The target was the ferric uptake regulation protein of Campylobacterota: MAYMNSNEIKEELNLKGIKNTKAKSILLHILKSSHAPKDVNTLYEACSKMTSVNLATVYRSLRQFNEKDIVQEFLGSDGVAQYEYIHQGAKSHPHFECETCHQVFCLGELKFEDALYFSNMAKQHKVNSINMTLRGVCDHCQENH

The starting binder was an antibody Fv: VH: DVQLKQSGPGLVQPSQSLSITCTVSGFSLTSYNVHWVRQSPGKGLEWLGVIFKNGNTRYNAAFISRLTISKDNSKSQVFFKMNSLQANDTGIYYCGRNKKFFAIDYWGQGTSVTVSS VL: DIQMTQTTSSLSASLGDRVTISCRASQDIFLRLNWYQQKPDGTVKLLIYYADDLESGVPSRFSGSGSGTDYSLTISNLEQEDIATYFCQQSFRAPFTFGGGTKLEIK

Predicted starting complex, target first:
Amino acid sequence: MAYMNSNEIKEELNLKGIKNTKAKSILLHILKSSHAPKDVNTLYEACSKMTSVNLATVYRSLRQFNEKDIVQEFLGSDGVAQYEYIHQGAKSHPHFECETCHQVFCLGELKFEDALYFSNMAKQHKVNSINMTLRGVCDHCQENH
Amino acid sequence: DVQLKQSGPGLVQPSQSLSITCTVSGFSLTSYNVHWVRQSPGKGLEWLGVIFKNGNTRYNAAFISRLTISKDNSKSQVFFKMNSLQANDTGIYYCGRNKKFFAIDYWGQGTSVTVSS
Amino acid sequence: DIQMTQTTSSLSASLGDRVTISCRASQDIFLRLNWYQQKPDGTVKLLIYYADDLESGVPSRFSGSGSGTDYSLTISNLEQEDIATYFCQQSFRAPFTFGGGTKLEIK
């Protein structure tokens, strides 16, 4: 299992023309495993638990991943950029955004039946991706209201 | 040929509202965020806010009580509305396309706004 | 808010000169620094993003450098068309604030 994940990550980096280093492979693994957008410091701390890395390397790697469309940027509640791995095709996950605190949550993968329902609504159109964002008030903000 | 074309110049009386339409071409509003920036003699360049590709907005706190940014993806238009204008709101208002890292790569031509005293 | 300072508001130089424009942030902005050129007619152009990445179509005589709180834009062979006002902007934390600008003139 670890070897299969490592090989998939290595191949993804190579396809994007990014030199495969231990730090970049671990960072990509963390991003692919994340359930919400993460800022640089959070990603750095996670990487540091798994390999020797400095903050500058994490910034440089995220810069490359963003330029190559491996990750997308969100704006966190504190106004700082957050990064999330871009899942391709119908595997895109719905997100929830709190209208009060602006925190973004990944809601998990659409079930096959639900994805098929939305694709069928397009009738004759070819559906390349489904992007869904729910907006409202998160459980934390409801308690503080 | 990316372009952002803004509605024409505005003369606004004090306490009135300012409305600017930014019409984009060469890219989709479902794929790019759009920023608003103004330039005034007293404050220079000020970031006002952004509308994201998903329709969410973020505003500079100094303007949040009187600023609304919205869009119509099908018409390729971004709408800027600011209420309760005063003389110090005189300036040039720009819309701009979000490049990666929140840089602004293409700017509209600017809308000159004068708030007469 | 992060304050961006360009201490030199106006700068005169000769054609062919090497010119450096400085920008200082009130806190670390982790290389999230952009440079813009505003021509006298008001048109604005992105020159440099992420401290040192040259925007497509910008002449290679423009370069950016810096880290932490201190950043610079360098023009290495000043041309007549470089008469403009140059602004830095941080894109680390909203609101994405600008420096006061540096007006470049040919003497």
């Amino acid at each position: 299992m670890a070897y299969m994940n490592s090989n998939e990550i290595k191949e993804e980096l190579n396809l994007k023309g990014i030199k495969n280093t231990k730090a970049k492979s671990i960072l990509l693994h963390i991003l692919k495993s994340s359930h919400a957008p993460k800022d640089v410091n959070t990603l750095y701390e996670a990487c540091s638990k798994m390999t020797s890395v400095n903050l500058a390397t994490v910034y440089r790697s995220l810069r490359q991943f963003n330029e190559k469309d491996i990750v997308q940027e969100f704006l966190g509640s504190d106004g700082v950029a957050q990064y999330e791995y871009i899942h391709q095709g119908a595997k895109s996950h719905p997100h929830f955004e709190c209208e009060t605190c602006h925190q973004v949550f990944c809601l998990g993968e659409l079930k096959f039946e639900d994805a098929l329902y939305f694709s069928n609504m397009a009738k004759q159109h070819k559906v390349n991706s489904i992007n869904m964002t729910l907006r409202g008030v998160c459980d934390h903000c409801q308690e503080n209201h | 040929d990316v372009q952002l074309k803004q509605s024409g110049p505005g003369l606004v009386q004090p306490s009135q509202s300012l409305s600017i339409t930014c019409t984009v071409s060469g890219f989709s509003l479902t794929s790019y965020n759009v920023h608003w920036v103004r330039q005034s003699p007293g404050k220079g360049l000020e970031w006002l806010g952004v509308i994201f590709k998903n329709g969410n907005t973020r505003y500079n706190a100094a303007f949040i009580s009187r600023l609304t940014i919205s869009k119509d993806n099908s018409k390729s238009q971004v709408f800027f509305k600011m209420n309760s204008l005063q003389a110090n709101d005189t300036g040039i208002y720009y819309c701009g396309r979000n490049k990666k890292f929140f840089a602004i790569d293409y700017w509209g031509q600017g809308t000159s706004v004068t708030v007469s005293s | 808010d992060i304050q961006m300072t360009q201490t030199t508001s106006s700068l005169s130089a000769s054609l062919g000169d090497r010119v450096t424009i400085s920008c200082r942030a009130s806190q670390d902005i982790f290389l999230r620094l952009n440079w813009y050129q505003q021509k006298p007619d008001g048109t604005v152009k992105l020159l440099i993003y992420y401290a040192d990445d040259l925007e497509s179509g910008v002449p290679s005589r423009f370069s950016g450098s810096g880290s932490g709180t201190d950043y610079s834009l360098t023009i290495s062979n000043l041309e007549q068309e470089d008469i403009a006002t140059y602004f830095c902007q941080q894109s680390f934390r909203a609101p994405f604030t600008f420096g006061g600008g540096t007006k470049l003139e040919i003497k």

The modelled site comprised a helical face bearing Y59, R63, N66 and E67, together with the strands and loop running from E73 to Y83. Binder residues carry the prefix H: (heavy chain) or L: (light chain), target residues carry none, and numbering is sequential along each chain. All structures and effects on binding were computed, and none was tested experimentally. Each step edited the incumbent, the best design up to that point.

## Step 1: L:R32V + L:R93H

L:R32V + L:R93H was predicted to be strongly affinity-reducing and was discarded. In CDR-L1, L:R32 had formed a salt bridge with E73 and a hydrogen bond to Y83, neither of which a valine side chain can make. In CDR-L3, L:R93 had bonded to the D78 backbone and rested against G79 and V80. The variant could not be placed reliably, so the cause remained uncertain.

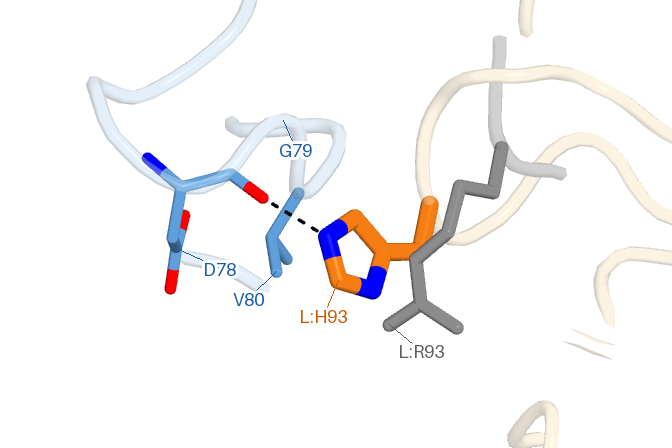
L:R93H beside target D78, G79 and V80, with the old side chain gray, the new one orange and target residues blue. Only one of the repeated predictions is pictured each time, with dashes for its possible hydrogen bonds; only those that persist from model to model count as bonds in the text.

## Step 2: L:R32H + L:A94K

For the L:R32H + L:A94K variant, predicted affinity fell, and the incumbent stood. Histidine kept the Y83 hydrogen bond and reached V40 but, being shorter and mostly neutral, lost the E73 salt bridge, a plausible cost. In CDR-L3, lysine preserved the backbone hydrogen bond from L:A94 to G79 and added packing there. CDR-H2 also lost some contact with E97 and R135.

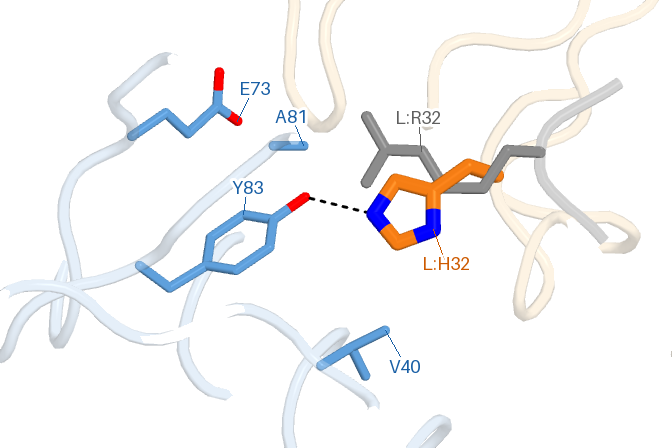
L:R32H with target V40, E73, A81 and Y83.

## Step 3: H:F101E + L:A94S

The modelled effect of H:F101E + L:A94S was greatly reduced target engagement, and neither edit was kept. H:F101, in CDR-H3, had lain against R63, N66 and E67 while its backbone bonded to E73. No dependable complex emerged, but glutamate would replace a broad ring with a negative charge near two target acids. The contribution of the CDR-L3 serine could not be separated.

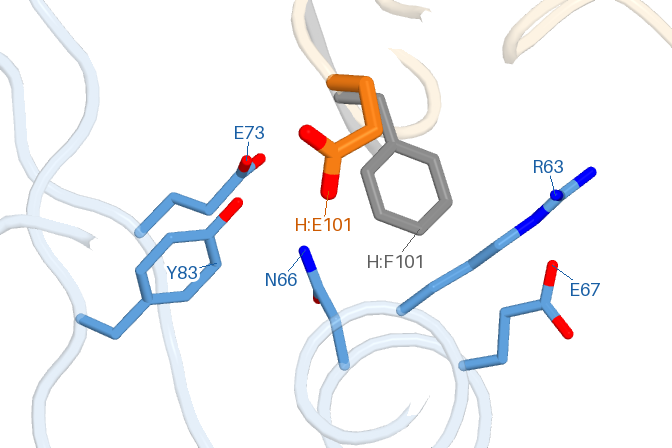
H:F101E laid onto the earlier pose, with target R63, N66, E67 and E73.

## Step 4: H:K100H + H:F102Y + L:F30E

Introduced together, H:K100H + H:F102Y + L:F30E were a major setback for predicted binding and were dropped. In CDR-H3, H:K100 had paired with D69 and bonded to the N66 backbone, while H:F102 sat against E73, L75 and A81. L:F30, in CDR-L1, had contacted Y59. Removing a positive charge and making two hydrophobic contacts more polar may all have mattered, although no reliable pose was available to confirm this.

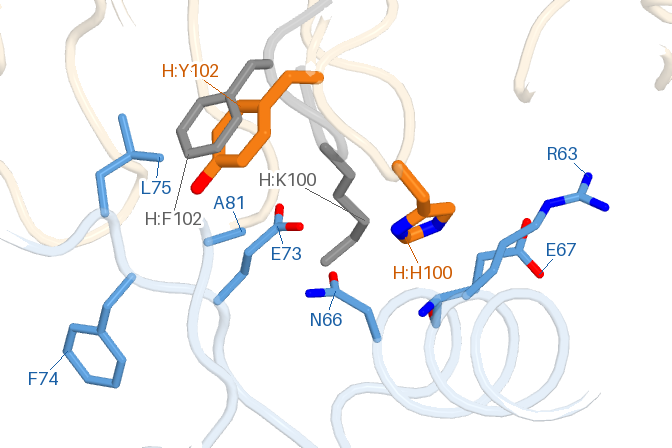
H:K100H + H:F102Y with target N66, E67, E73, L75 and A81.

## Step 5: H:F102M + L:Y50I

H:F102M + L:Y50I was evaluated as roughly neutral for predicted binding, leaving the incumbent in place. Methionine, flexible but still hydrophobic, retained E73 and L75 while losing A81. In CDR-L2, isoleucine exchanged the tyrosine's packing and backbone hydrogen bond with R63 for contact with Y59. The pose shifted, bringing H:F101 onto Y59 and CDR-L1 onto N41 and L55. These gains may have offset the losses, which included CDR-H2 bonds to E97 and R135.

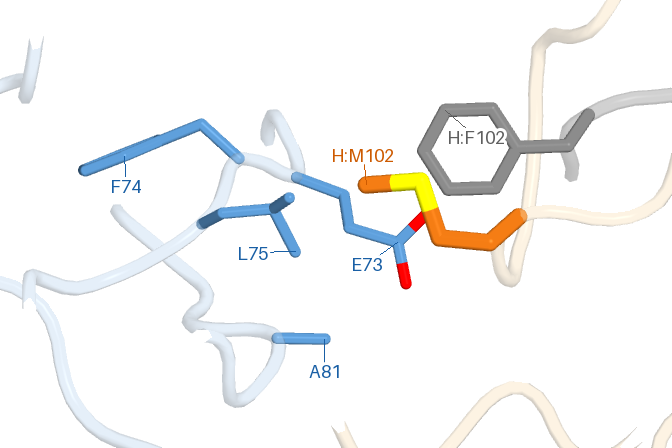
H:F102M with target E73, F74, L75 and A81.

## Step 6: H:N56K + H:F101R + L:Y49G

For H:N56K + H:F101R + L:Y49G, computed binding was far weaker, and the edits were discarded. H:N56, in CDR-H2, had hydrogen-bonded to E97 and R135, whereas framework residue L:Y49 only grazed R63 and E67. The variant had no trustworthy pose. Repulsion was one possibility, since the old geometry would put the lysine near R135 and the new CDR-H3 arginine near R63.

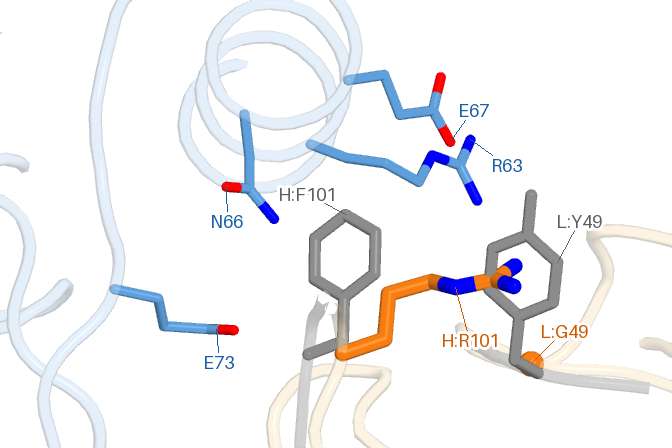
H:F101R + L:Y49G with target R63, N66, E67 and E73.

## Step 7: H:R58V + L:Y50M

H:R58V + L:Y50M was classed as sharply affinity-reducing in the prediction and was not retained. From CDR-H2, H:R58 had hydrogen-bonded to the backbone of L75 and G76 and leaned on target L75 and H102. Valine lacks both the reach and the donors for such bonds, while methionine removed the ring lying against R63. Without a credible complex, neither loss could be singled out.

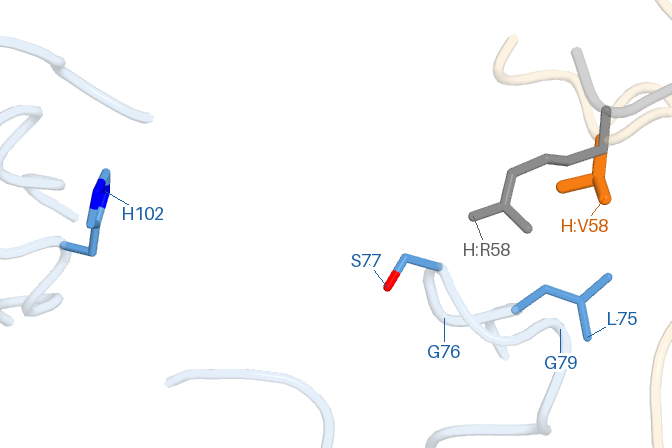
H:R58V with target L75, G76, S77 and H102.

## Step 8: H:N33D + L:D53S

For the H:N33D + L:D53S variant, predicted affinity rose, and it became the incumbent. L:D53, in CDR-L2, had formed a salt bridge with R63 but also lay close to the like-charged E67. Serine held R63 through a hydrogen bond without that charge, probably relieving repulsion. Position H:33, in CDR-H1, made no consistent target contact before or after, although an indirect contribution remained possible.

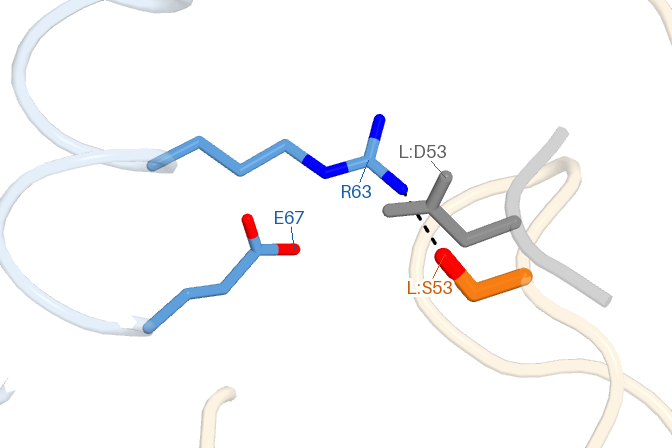
L:D53S with target R63 and E67.

## Step 9: L:Y50W + L:A94Q

With L:Y50W + L:A94Q, modelled target engagement was reduced relative to the new incumbent, which was kept. Tryptophan maintained the R63 interactions and extended to Y59, and glutamine kept the backbone bond to G79 while adding packing. L:Y49 gained a hydrogen bond to E67, but H:F102 lost A81. These changes, mostly gains, did not readily explain the decline.

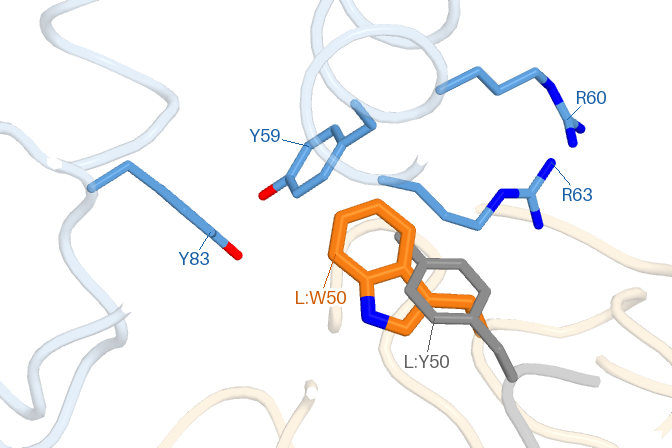
L:Y50W with target Y59, R60, R63 and Y83.

## Step 10: H:R58L + L:F30N + L:Y50F

In this binder, H:R58L + L:F30N + L:Y50F was a large predicted setback and was set aside. Leucine, like valine earlier, could not supply the arginine's bonds to the L75 and G76 backbone, and asparagine offered Y59 less surface than phenylalanine had. The edit beside R63 removed only a hydroxyl. The first two therefore seemed likelier causes, though the binding mode was unresolved.

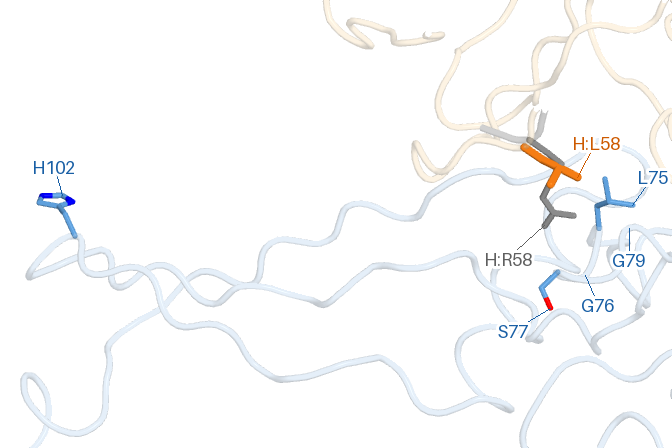
H:R58L with target L75, G76, S77 and H102.

## Step 11: L:R32F + L:S53Q

L:R32F + L:S53Q was judged unfavorable for predicted binding, and the incumbent remained. Phenylalanine settled against A81 and Y83 but gave up the polar bonds to E73 and Y83. Glutamine touched R63 without the serine's hydrogen bond; L:Y50 also lost its bond to R63, and H:F101 its contact with E67. New contacts with V40, Y59 and E67 from the light chain apparently did not compensate.

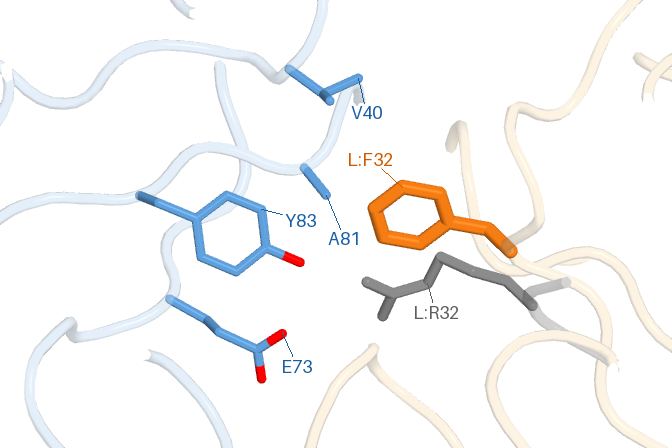
L:R32F with target V40, E73, A81 and Y83.

## Step 12: L:F30Y + L:Y49I + L:D52K

The computation for L:F30Y + L:Y49I + L:D52K gave much weaker binding, so none was carried forward. L:D52, in CDR-L2, had formed a salt bridge with R63, and lysine would turn that attraction into repulsion. This was a plausible cause, but with no secure pose, the added hydroxyl near Y59 and the framework change at the edge of R63 could not be excluded.

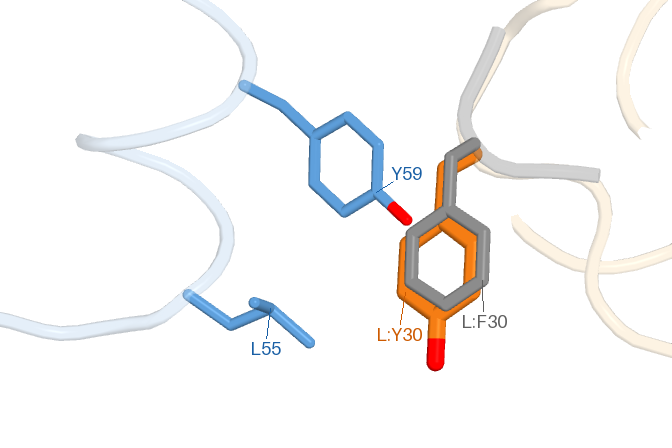
L:F30Y laid onto the earlier pose, with target L55 and Y59.

## Step 13: H:F52L + H:K53R + L:F92V

H:F52L + H:K53R + L:F92V was predicted to be affinity-enhancing, and all three edits entered the incumbent. In CDR-H2, leucine only brushed F74 and L75, where phenylalanine had pressed on L75, and position H:53 still lacked steady contact. In CDR-L3, valine kept the phenylalanine's contact with Y59 but released V80. Meanwhile, framework H:W47 reached L75, and H:R58 gained packing against G76 and S77. Removing bulky rings may have let these residues seat more closely, though no edit was isolated.

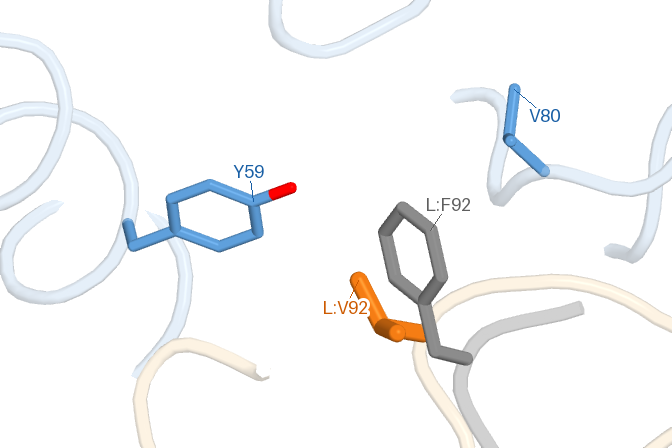
L:F92V with target Y59 and V80.

## Step 14: H:F102Y + L:L31R + L:R93F

For the H:F102Y + L:L31R + L:R93F variant, expected affinity fell steeply, and the incumbent was unchanged. H:F102 had contacted E73, F74, L75 and A81, L:R93 had rested on V80, and L:L31 in CDR-L1 had just reached R63. A hydroxyl in a snug site or a positive charge near R63 could have been costly, but the variant yielded no convincing complex.

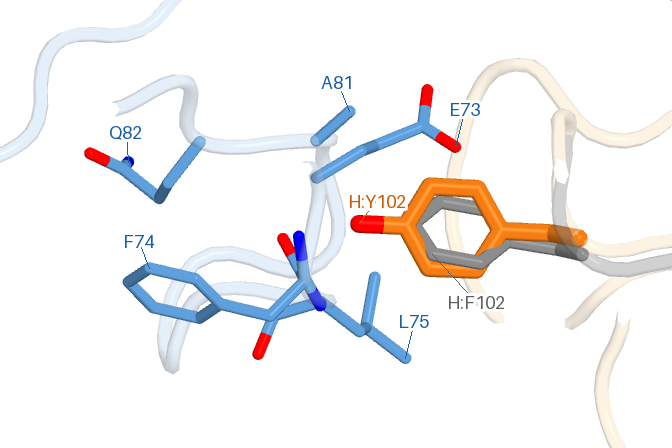
H:F102Y laid onto the earlier pose, with target E73, F74, L75 and A81.

## Step 15: H:F102Y + L:Y50P

The effect of H:F102Y + L:Y50P was to lower predicted engagement, and the pair was rejected. Tyrosine hydrogen-bonded to the backbone of F74 and L75, but no longer packed against F74, and H:W47 lost L75. Proline still touched R63 but lost the backbone bond to it, perhaps by constraining CDR-L2. The new hydrogen bonds seemingly did not repay these losses.

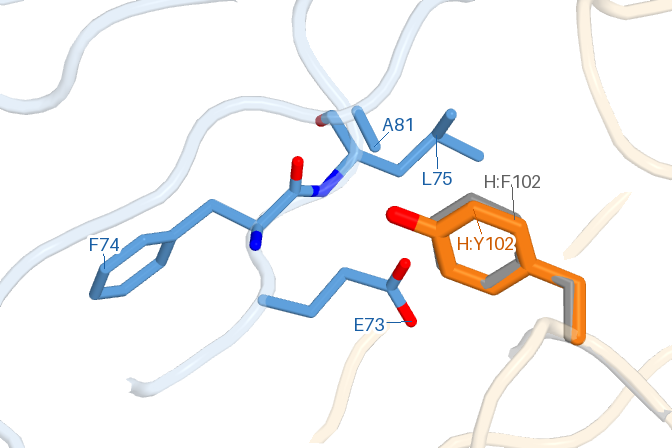
H:F102Y with target E73, F74, L75 and A81, the old binder laid onto the new pose.

## Step 16: H:F101H + L:F30G + L:E55Q

Introduced into the incumbent, H:F101H + L:F30G + L:E55Q was a setback for modelled binding and was not adopted. Histidine preserved the phenylalanine's contacts and added a hydrogen bond to E67. Glycine, however, scarcely reached Y59, whereas L:F30 had covered L55, A56 and Y59. Position L:55, in CDR-L2, had no steady contact in either form. Losing the CDR-L1 ring, along with the H:W47 contact to L75, probably outweighed new light-chain contacts with Y59 and R60.

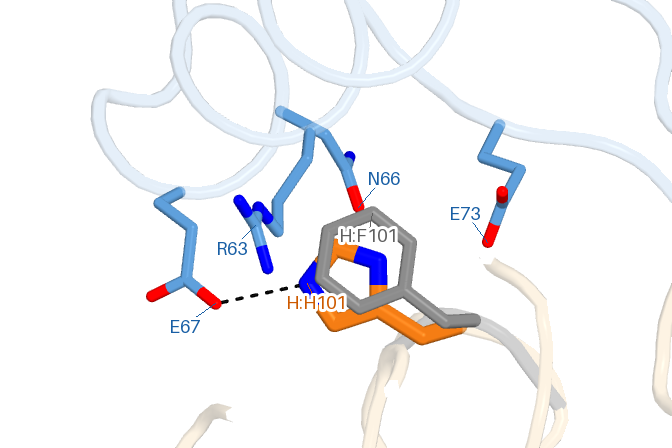
H:F101H with target R63, N66, E67 and E73, the old binder laid onto the new pose.

## The resulting design

The best design arose at step 13 and carried H:N33D + H:F52L + H:K53R + L:D53S + L:F92V. Its interface was modelled with confidence, and it was predicted to bind far better than the start.

Its sequence was: VH: DVQLKQSGPGLVQPSQSLSITCTVSGFSLTSYDVHWVRQSPGKGLEWLGVILRNGNTRYNAAFISRLTISKDNSKSQVFFKMNSLQANDTGIYYCGRNKKFFAIDYWGQGTSVTVSS VL: DIQMTQTTSSLSASLGDRVTISCRASQDIFLRLNWYQQKPDGTVKLLIYYADSLESGVPSRFSGSGSGTDYSLTISNLEQEDIATYFCQQSVRAPFTFGGGTKLEIK

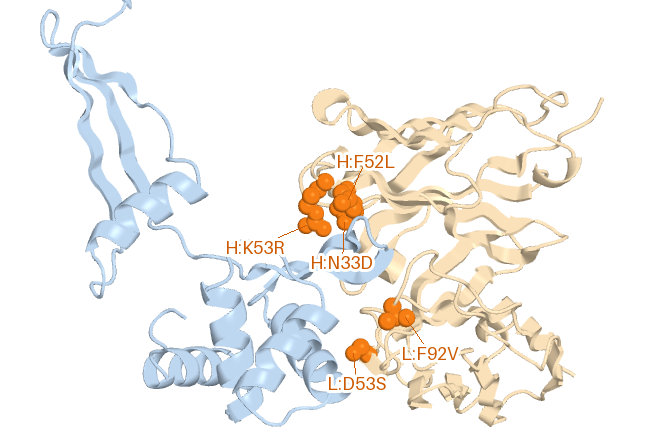
The whole final complex, with the target pale blue, the binder pale orange and side chains that differ from the start as orange spheres.

Because edits always came in groups, preferences at single positions remained inferences. Along the target's strands, the predictions favored hydrophobic side chains around L75, supplied by H:F102, H:W47 and L:F96. Two arginines complemented them: H:R58 for the backbone of L75 and G76, and L:R32 for E73 and Y83. Alanine sufficed at L:94, whose bond to G79 used the backbone. On the helical face, they favored phenylalanine at H:101 and L:30, a positive H:K100 beside D69, and an R63 site built from L:Y50, acidic L:D52 and small, neutral L:S53.

The predictions disfavored combinations that replaced either arginine, put a charge at H:101, placed tyrosine at H:102 or brought positive charge near R63. Extra bulk and added contacts were no guarantee of improvement. The favored binder kept its main anchors, carried smaller aliphatic residues at H:52 and L:92, and avoided an acid next to E67.